# Side-chain changes in a nanobody against a hemerythrin-like protein

A helical surface that mixes hydrocarbon side chains with charged and polar ones poses a chemical problem: a binder must shield the nonpolar groups from water without leaving the polar ones buried and unpaired. Here that surface belongs to a hemerythrin-like domain-containing protein from Bradyrhizobium, and the binder is a nanobody. Every structure and binding effect described here is computed, not measured.

Target sequence: MDRAMELRHLAEAEEHISRADRHLSEQEVRVADLELSGHDTSLARALLETFRLALAQHVAHREHILRELGP

Starting nanobody: EVQLLESGGGEVQPGGSLRLSCAASGFTFSDYYMSWYRQAPGKQREWVSVISPEGITAYAESVKGRFTISRDNAKNTLYLQMSSLRAEDTAVYYCTSIGLTDDGGLFLPQYWGQGTLVTVKP

Here is the predicted structure of the unmutated complex.
Amino acid sequence: MDRAMELRHLAEAEEHISRADRHLSEQEVRVADLELSGHDTSLARALLETFRLALAQHVAHREHILRELGP
Amino acid sequence: EVQLLESGGGEVQPGGSLRLSCAASGFTFSDYYMSWYRQAPGKQREWVSVISPEGITAYAESVKGRFTISRDNAKNTLYLQMSSLRAEDTAVYYCTSIGLTDDGGLFLPQYWGQGTLVTVKP
């Protein structure tokens, strides 16, 4: 595997993680706001779970790329 | 123009199965979270299930283990496989697309279909 290509894939994976982390933090605030307002949170909590799983997938992908790059 | 068209509703005996479909057009289906809601007579709409663009799913506790949400992005179609149906599942079922706000707001149902009626006989 071309090392320059793997470094590009790593940069892309890190960008995906940053974006997913931001969306997750924003959704946590929205769930808290709904709770404080006494509104139903069922969809918002379900979305929060899907955001957590998406972040985990991006992290796993970065870990795979790091293993391919080696020390 | 966004359109969501549900189908597959009907009458079924307790313990039976139905598969609902939702044909979507007017937006890039593969980019959107999609969801099912239902409304029983005299009750508020309630969330049933959601699926992410990547296929990550979540379910309301009342339907976990009995309902399966899925999507076919090539056909712009959302599905709900319902099994072990009970009288409490009788409702109009709605397909909805979950809107994304650019300012980091809450993802909310943005577009709604007209609904398809599911009746589980007593």

Numbering runs sequentially along each chain and follows no antibody scheme. At the start, binder Tyr33 in CDR1 rests against target Leu47, Thr50 and Phe51. CDR2 and framework Trp47 cover a stretch from target Ser42 to Ala54, while CDR3 meets target Arg30, Leu43, Leu47 and Phe51. Each trial mutates the running best and is compared with it.

## 1. T101S

The T101S variant of the binder is predicted to gain affinity. In CDR3, Thr101 has no stable contact with the target, and Ser101 only grazes target His23. Serine keeps the hydroxyl and sheds a methyl group, which may let the loop settle more easily, but so faint a contact does not explain the gain. The mutation is carried forward.

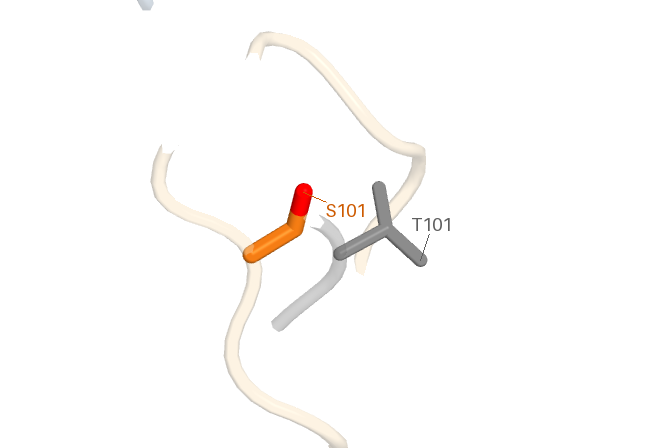
T101S, with no target residue near enough to draw; close-ups show the old side chain in gray, the new one in orange and target residues in blue. Only one of the repeated predictions is pictured each time, with dashes for its possible hydrogen bonds; some don't hold up in repeat predictions, and the text doesn't count them.

## 2. A58V and F107W

With A58V and F107W, the binder is expected to bind the target more readily. In CDR2, Ala58 meets only target Ala46, whereas valine also reaches Glu49 and Thr50. In CDR3, Trp107 keeps phenylalanine's contacts with target Leu47 and Phe51 and extends its larger ring to Arg30. Both mutations cover more surface, so either could account for the gain, and both are kept.

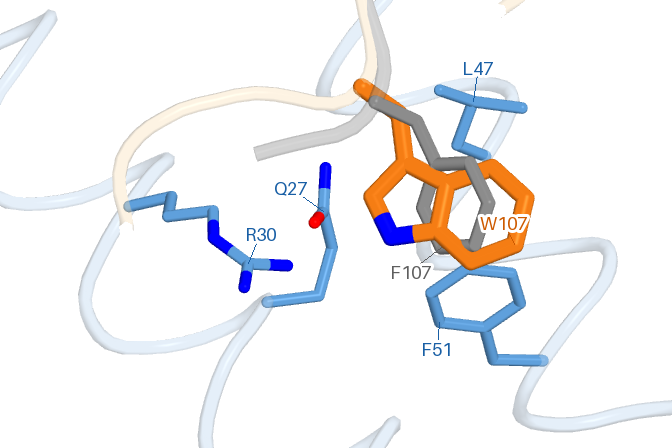
F107W beside target Gln27, Arg30, Leu47 and Phe51.

## 3. Y33F

For Y33F, the computed binding outlook is positive. The CDR1 ring lies against target Leu47, Thr50 and Phe51 with or without its hydroxyl. Elsewhere, the backbone of binder Gly104 gains a hydrogen bond to target Arg30, and binder Ile56 loses contact with target Gln57. Phenylalanine may be easier to bury on this largely nonpolar patch, though the benefit could be indirect. Phe33 joins the running best.

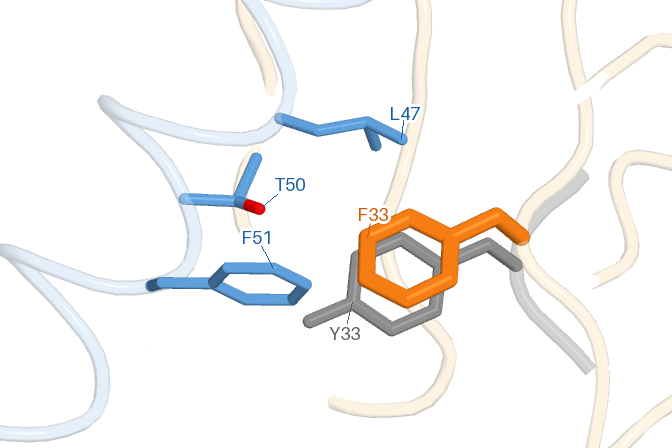
Y33F with target Leu47, Thr50 and Phe51.

## 4. F33L and L106M

The variant carrying F33L and L106M loses predicted affinity. Leu33 retains target Leu47 but no longer reaches Thr50 or Phe51, while Met106 in CDR3 meets target Arg30 and Leu34 just as leucine does. Binder Val50 also separates from target Leu43, and binder Trp107 from target Arg30. The missing ring is a plausible cause, but the mutations are not tested apart. Neither is kept.

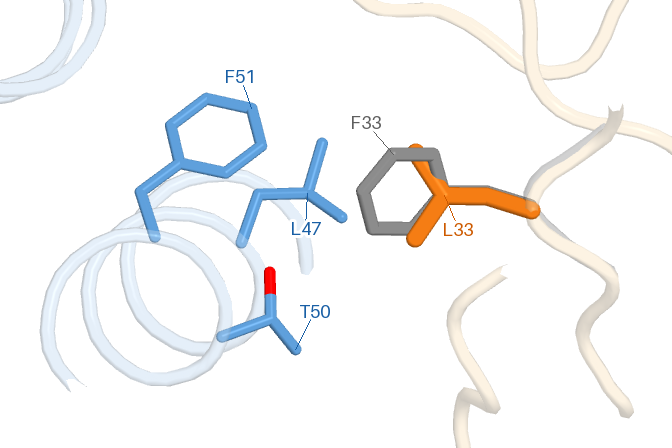
F33L alongside target Leu47, Thr50 and Phe51.

## 5. G105S and L108H

After G105S and L108H, the modelled binder engages the target more readily. Both lie in CDR3. Ser105 only brushes target Arg30, giving up glycine's backbone hydrogen bond to it, and His108 touches target Leu43 as lightly as leucine does. Binder Trp107, however, gains a hydrogen bond to target Gln27. This suggests a better-placed loop, although neither mutation can be credited alone. Both are carried forward.

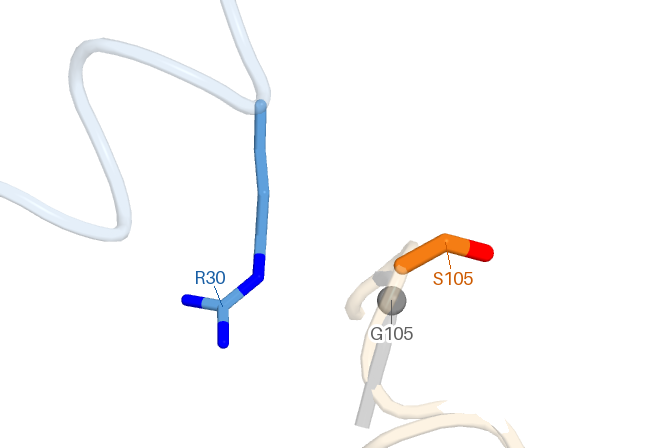
G105S next to target Arg30.

## 6. I98F and S105G

The predicted binding outlook for I98F with S105G is strongly negative. In CDR3, Phe98 adds target Leu47 to isoleucine's contact with Leu43, while Gly105 has no lasting contact. Binder Trp107 loses both its packing against target Leu47 and its hydrogen bond to Gln27, and binder Leu106 moves from target Leu34 to Arg30. New contacts, including binder Leu100 on target Phe51, do not compensate. The added ring may displace the loop, or glycine may loosen it, and the pair is discarded.

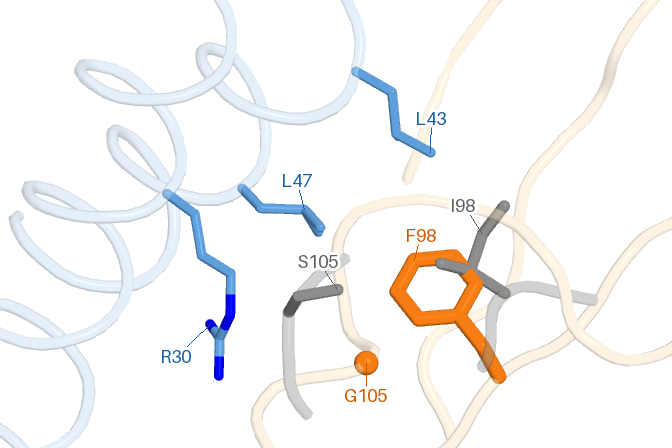
I98F and S105G with target Arg30, Leu43 and Leu47.

## 7. F33K and V58I

The F33K and V58I variant is predicted to lose a great deal of affinity. In the running best, Phe33 covers target Leu47, Thr50 and Phe51, and Val58 meets target Ala46 and Glu49. The variant cannot be placed reliably, so its contacts are unknown. Burying a lysine charge on a nonpolar patch is probably costly, and the larger isoleucine may also contribute. The running best stands.

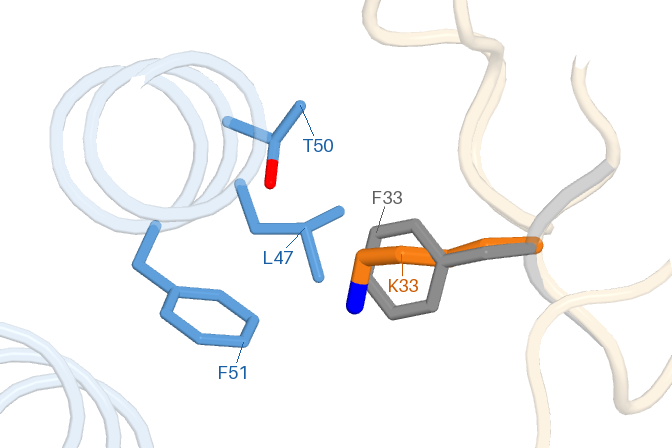
F33K, with the variant laid onto the earlier design's pose, near target Leu47, Thr50 and Phe51.

## 8. V50L and I98M

Given V50L and I98M, the binder is expected to bind far less readily. Binder Val50 in CDR2 and Ile98 in CDR3 both rest on target Leu43 beforehand, and no trustworthy arrangement emerges afterward. The replacements remain hydrophobic but reach farther and lack branching next to the backbone, which suggests that shape matters at one or both positions. Neither is retained.

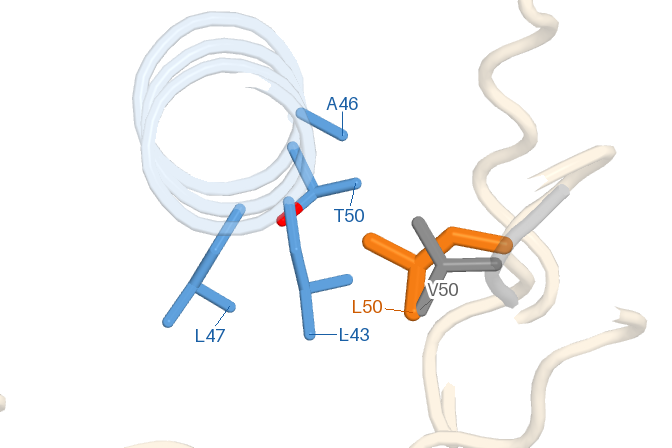
V50L among target Leu43, Ala46, Leu47 and Thr50.

## 9. F33M

F33M has a strongly negative binding outlook in the model. Methionine keeps target Leu47 and Phe51 but loses Thr50, and binder Trp107 no longer hydrogen bonds to target Gln27. As a single mutation, this isolates position 33: a flexible hydrophobic chain appears to be a poor substitute for a flat, rigid ring. Phe33 stays.

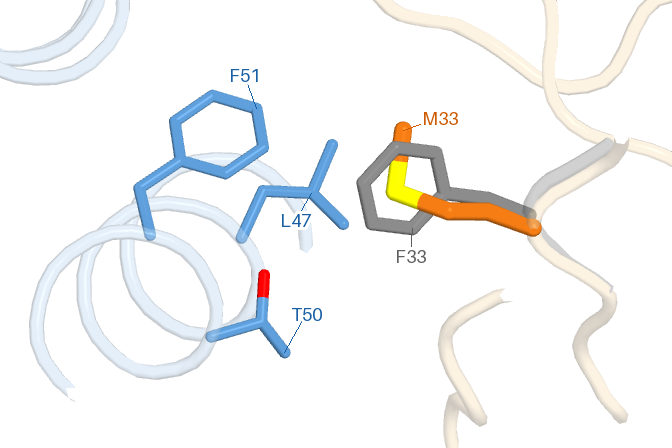
F33M beside target Leu47, Thr50 and Phe51.

## 10. S105R

The S105R variant roughly keeps its predicted affinity. Like serine, Arg105 makes only glancing contact with target Arg30. Two positive charges might repel, so the lack of a penalty suggests that the new side chain can turn toward solvent. The running best retains Ser105.

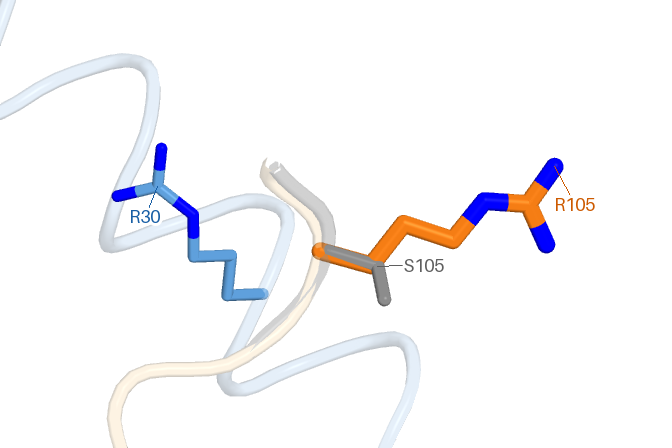
S105R near target Arg30.

## 11. F33Y and W107F

With F33Y and W107F, the binder is predicted to bind about as before. Tyr33 preserves the packing against target Leu47, Thr50 and Phe51 and adds a hydrogen bond to Thr50. Phe107 lies against target Gln27, Arg30, Leu47 and Phe51, but lacks the indole NH to bond with Gln27. One hydrogen bond may offset the other, although the contacts do not fully explain a neutral result given phenylalanine's advantage at position 33 in trial 3. The pair is not adopted.

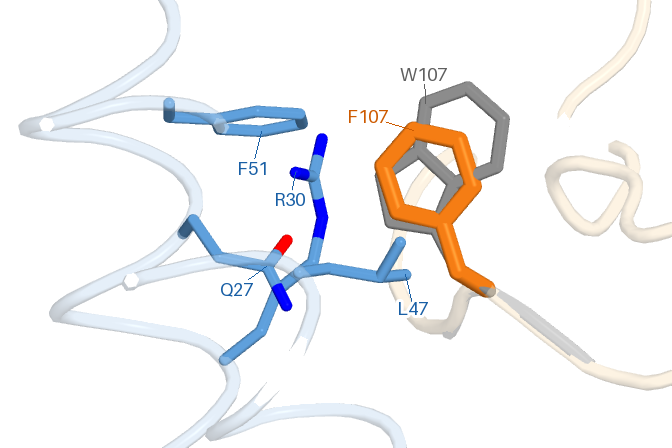
W107F with target Gln27, Arg30, Leu47 and Phe51.

## 12. S105T

For S105T, the computed binding outlook is essentially neutral. Threonine adds a methyl group to serine, yet still only skims target Arg30. This CDR3 position seems to have room for a branched side chain without gaining useful packing from it. Serine remains.

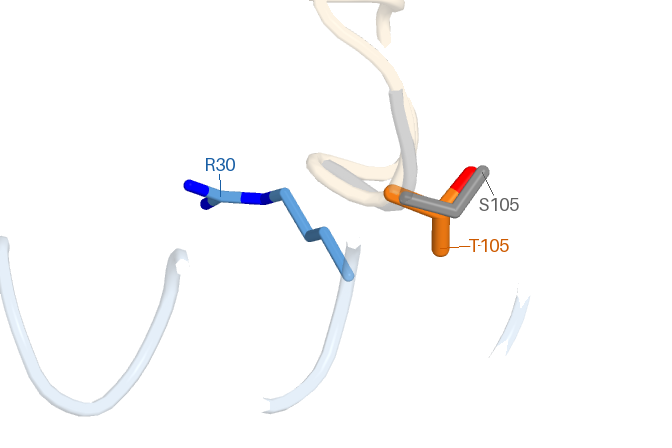
S105T alongside target Arg30.

## 13. W107G

The W107G variant suffers a large loss of predicted affinity. Trp107 hydrogen bonds to target Gln27 and covers Arg30, Leu47 and Phe51, whereas glycine scarcely reaches target Leu43 and Leu47. Binder Leu106 also lifts away from target Leu34. Removing the ring probably both uncovers nonpolar surface and deprives CDR3 of an anchor. Trp107 is retained.

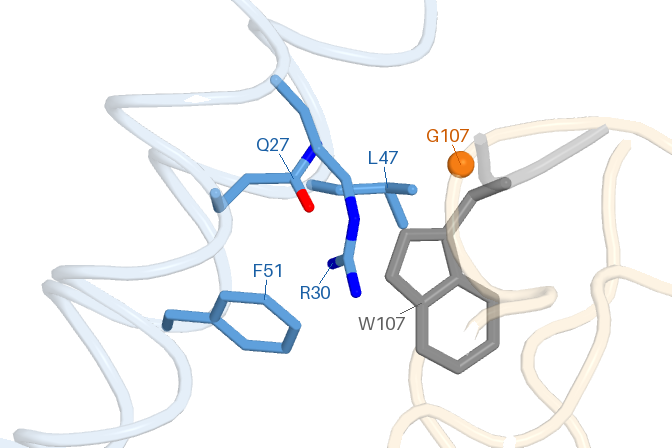
W107G among target Gln27, Arg30, Leu47 and Phe51.

## 14. V58M and G104W

Carrying V58M and G104W, the binder is expected to bind much less readily. Met58 extends beyond valine's contacts with target Ala46 and Glu49 to Thr50 and Leu53. In CDR3, Trp104 keeps the backbone hydrogen bond to target Arg30 and adds packing against His23. However, binder Phe33 loses target Thr50, binder Leu106 loses target Leu34, and binder Trp107 loses its bond to target Gln27. Bulk at either site may disturb the existing fit, and both mutations are dropped.

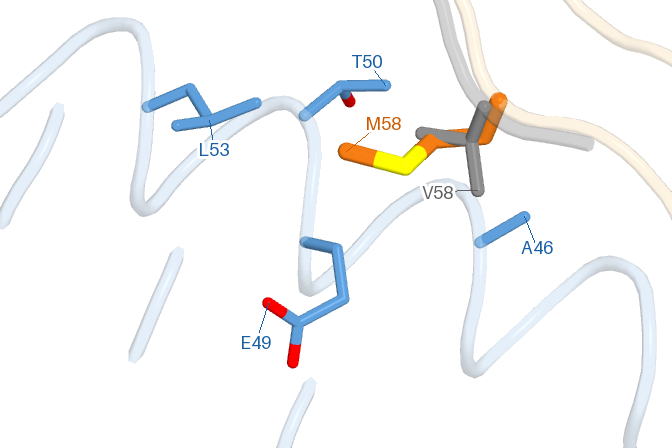
V58M with target Ala46, Glu49, Thr50 and Leu53.

## 15. S105G and W107F

The modelled binding outlook for S105G with W107F is strongly negative. Gly105 makes no persistent contact, and Phe107 holds only target Arg30, losing Gln27, Leu47 and Phe51. Binder Gly104 loses its hydrogen bond to target Arg30, and binder Leu106 leaves target Leu34. Because W107F is tolerated alongside F33Y in trial 11, glycine's flexibility may be harmful here, but no trial isolates S105G. The running best is unchanged.

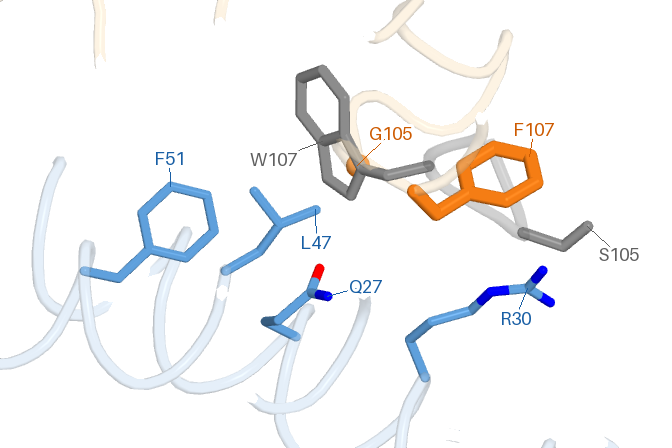
W107F and S105G beside target Gln27, Arg30, Leu47 and Phe51.

## 16. F33Y and L106G

The F33Y and L106G variant is computed to lose affinity sharply. Tyr33 keeps the ring contacts and adds a hydrogen bond to target Thr50. Gly106 gives up leucine's packing against target Leu34 and merely grazes Arg30. Binder Gly104 and Trp107 lose their hydrogen bonds to the target, and Trp107 also parts from target Arg30. The losses cluster in CDR3, which points toward L106G, although tyrosine may share the cost. Neither is kept.

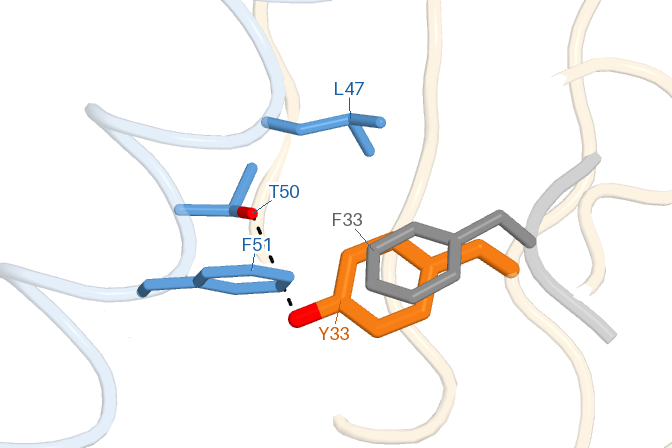
F33Y next to target Leu47, Thr50 and Phe51.

## 17. S105K

After S105K, the binder is predicted to bind much as before. Lys105 has the same marginal contact with target Arg30 as serine. Together with the arginine and threonine variants, this suggests an exposed position where side-chain length and positive charge matter little. Ser105 stays.

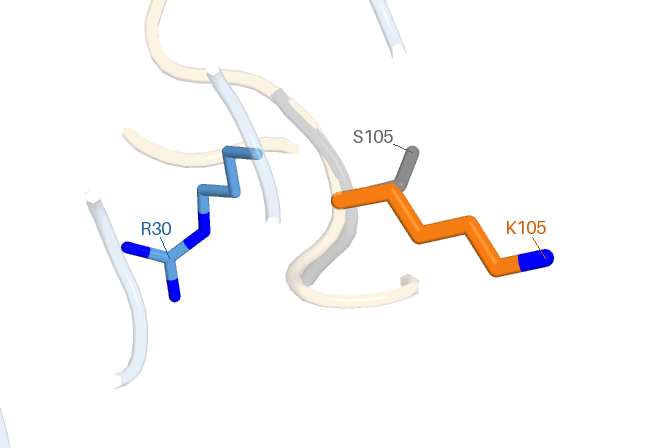
S105K with target Arg30.

## 18. V58W and I98L

For V58W with I98L, the predicted binding outlook is strongly negative. Beforehand, binder Val58 sits against target Ala46 and Glu49, and binder Ile98 against target Leu43. The variant's placement is too uncertain to assign contacts. Tryptophan may be too large to lie against the helix, and leucine's different branching may fit less well, but these effects cannot be separated. Both mutations are rejected.

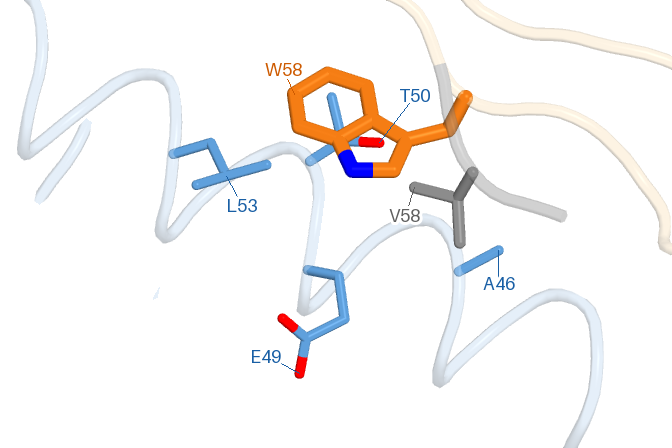
V58W near target Ala46, Glu49, Thr50 and Leu53.

## The final design and what the target favors

The overall best design comes from trial 5 and carries Y33F, A58V, T101S, G105S, F107W and L108H. It is predicted to bind far better than the starting nanobody, and its interface is modelled with confidence.

Final sequence: EVQLLESGGGEVQPGGSLRLSCAASGFTFSDYFMSWYRQAPGKQREWVSVISPEGITVYAESVKGRFTISRDNAKNTLYLQMSSLRAEDTAVYYCTSIGLSDDGSLWHPQYWGQGTLVTVKP

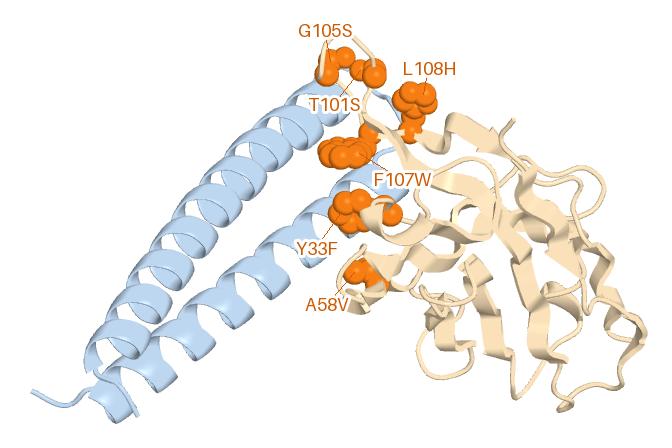
The whole final complex, with the target in pale blue, the binder in pale orange and side chains that differ from the start as orange spheres.

The predictions favor aromatic rings at binder positions 33 and 107, together covering target Leu47 and Phe51. Phenylalanine does best at 33, and tryptophan at 107 also offers a hydrogen bond to target Gln27, although Tyr33 paired with Phe107 performs similarly. Around these rings, the favored side chains are compact and branched: Val50 and Ile98 on target Leu43, and Val58 on target Ala46 and Glu49. Binder Trp47 and Ile56 add packing along the same helix but are not varied.

In CDR3, the favored arrangement places Leu106 against target Leu34 and bonds the Gly104 backbone to target Arg30. Serine is preferred to threonine at 101, while position 105 accepts serine, threonine, lysine or arginine. The clearest change to avoid is removing the ring at 33 or 107. On the weaker evidence of paired mutations, the predictions also disfavor glycine at 105 or 106, tryptophan at 104, side chains larger than valine at 50 or 58, and replacement of Ile98.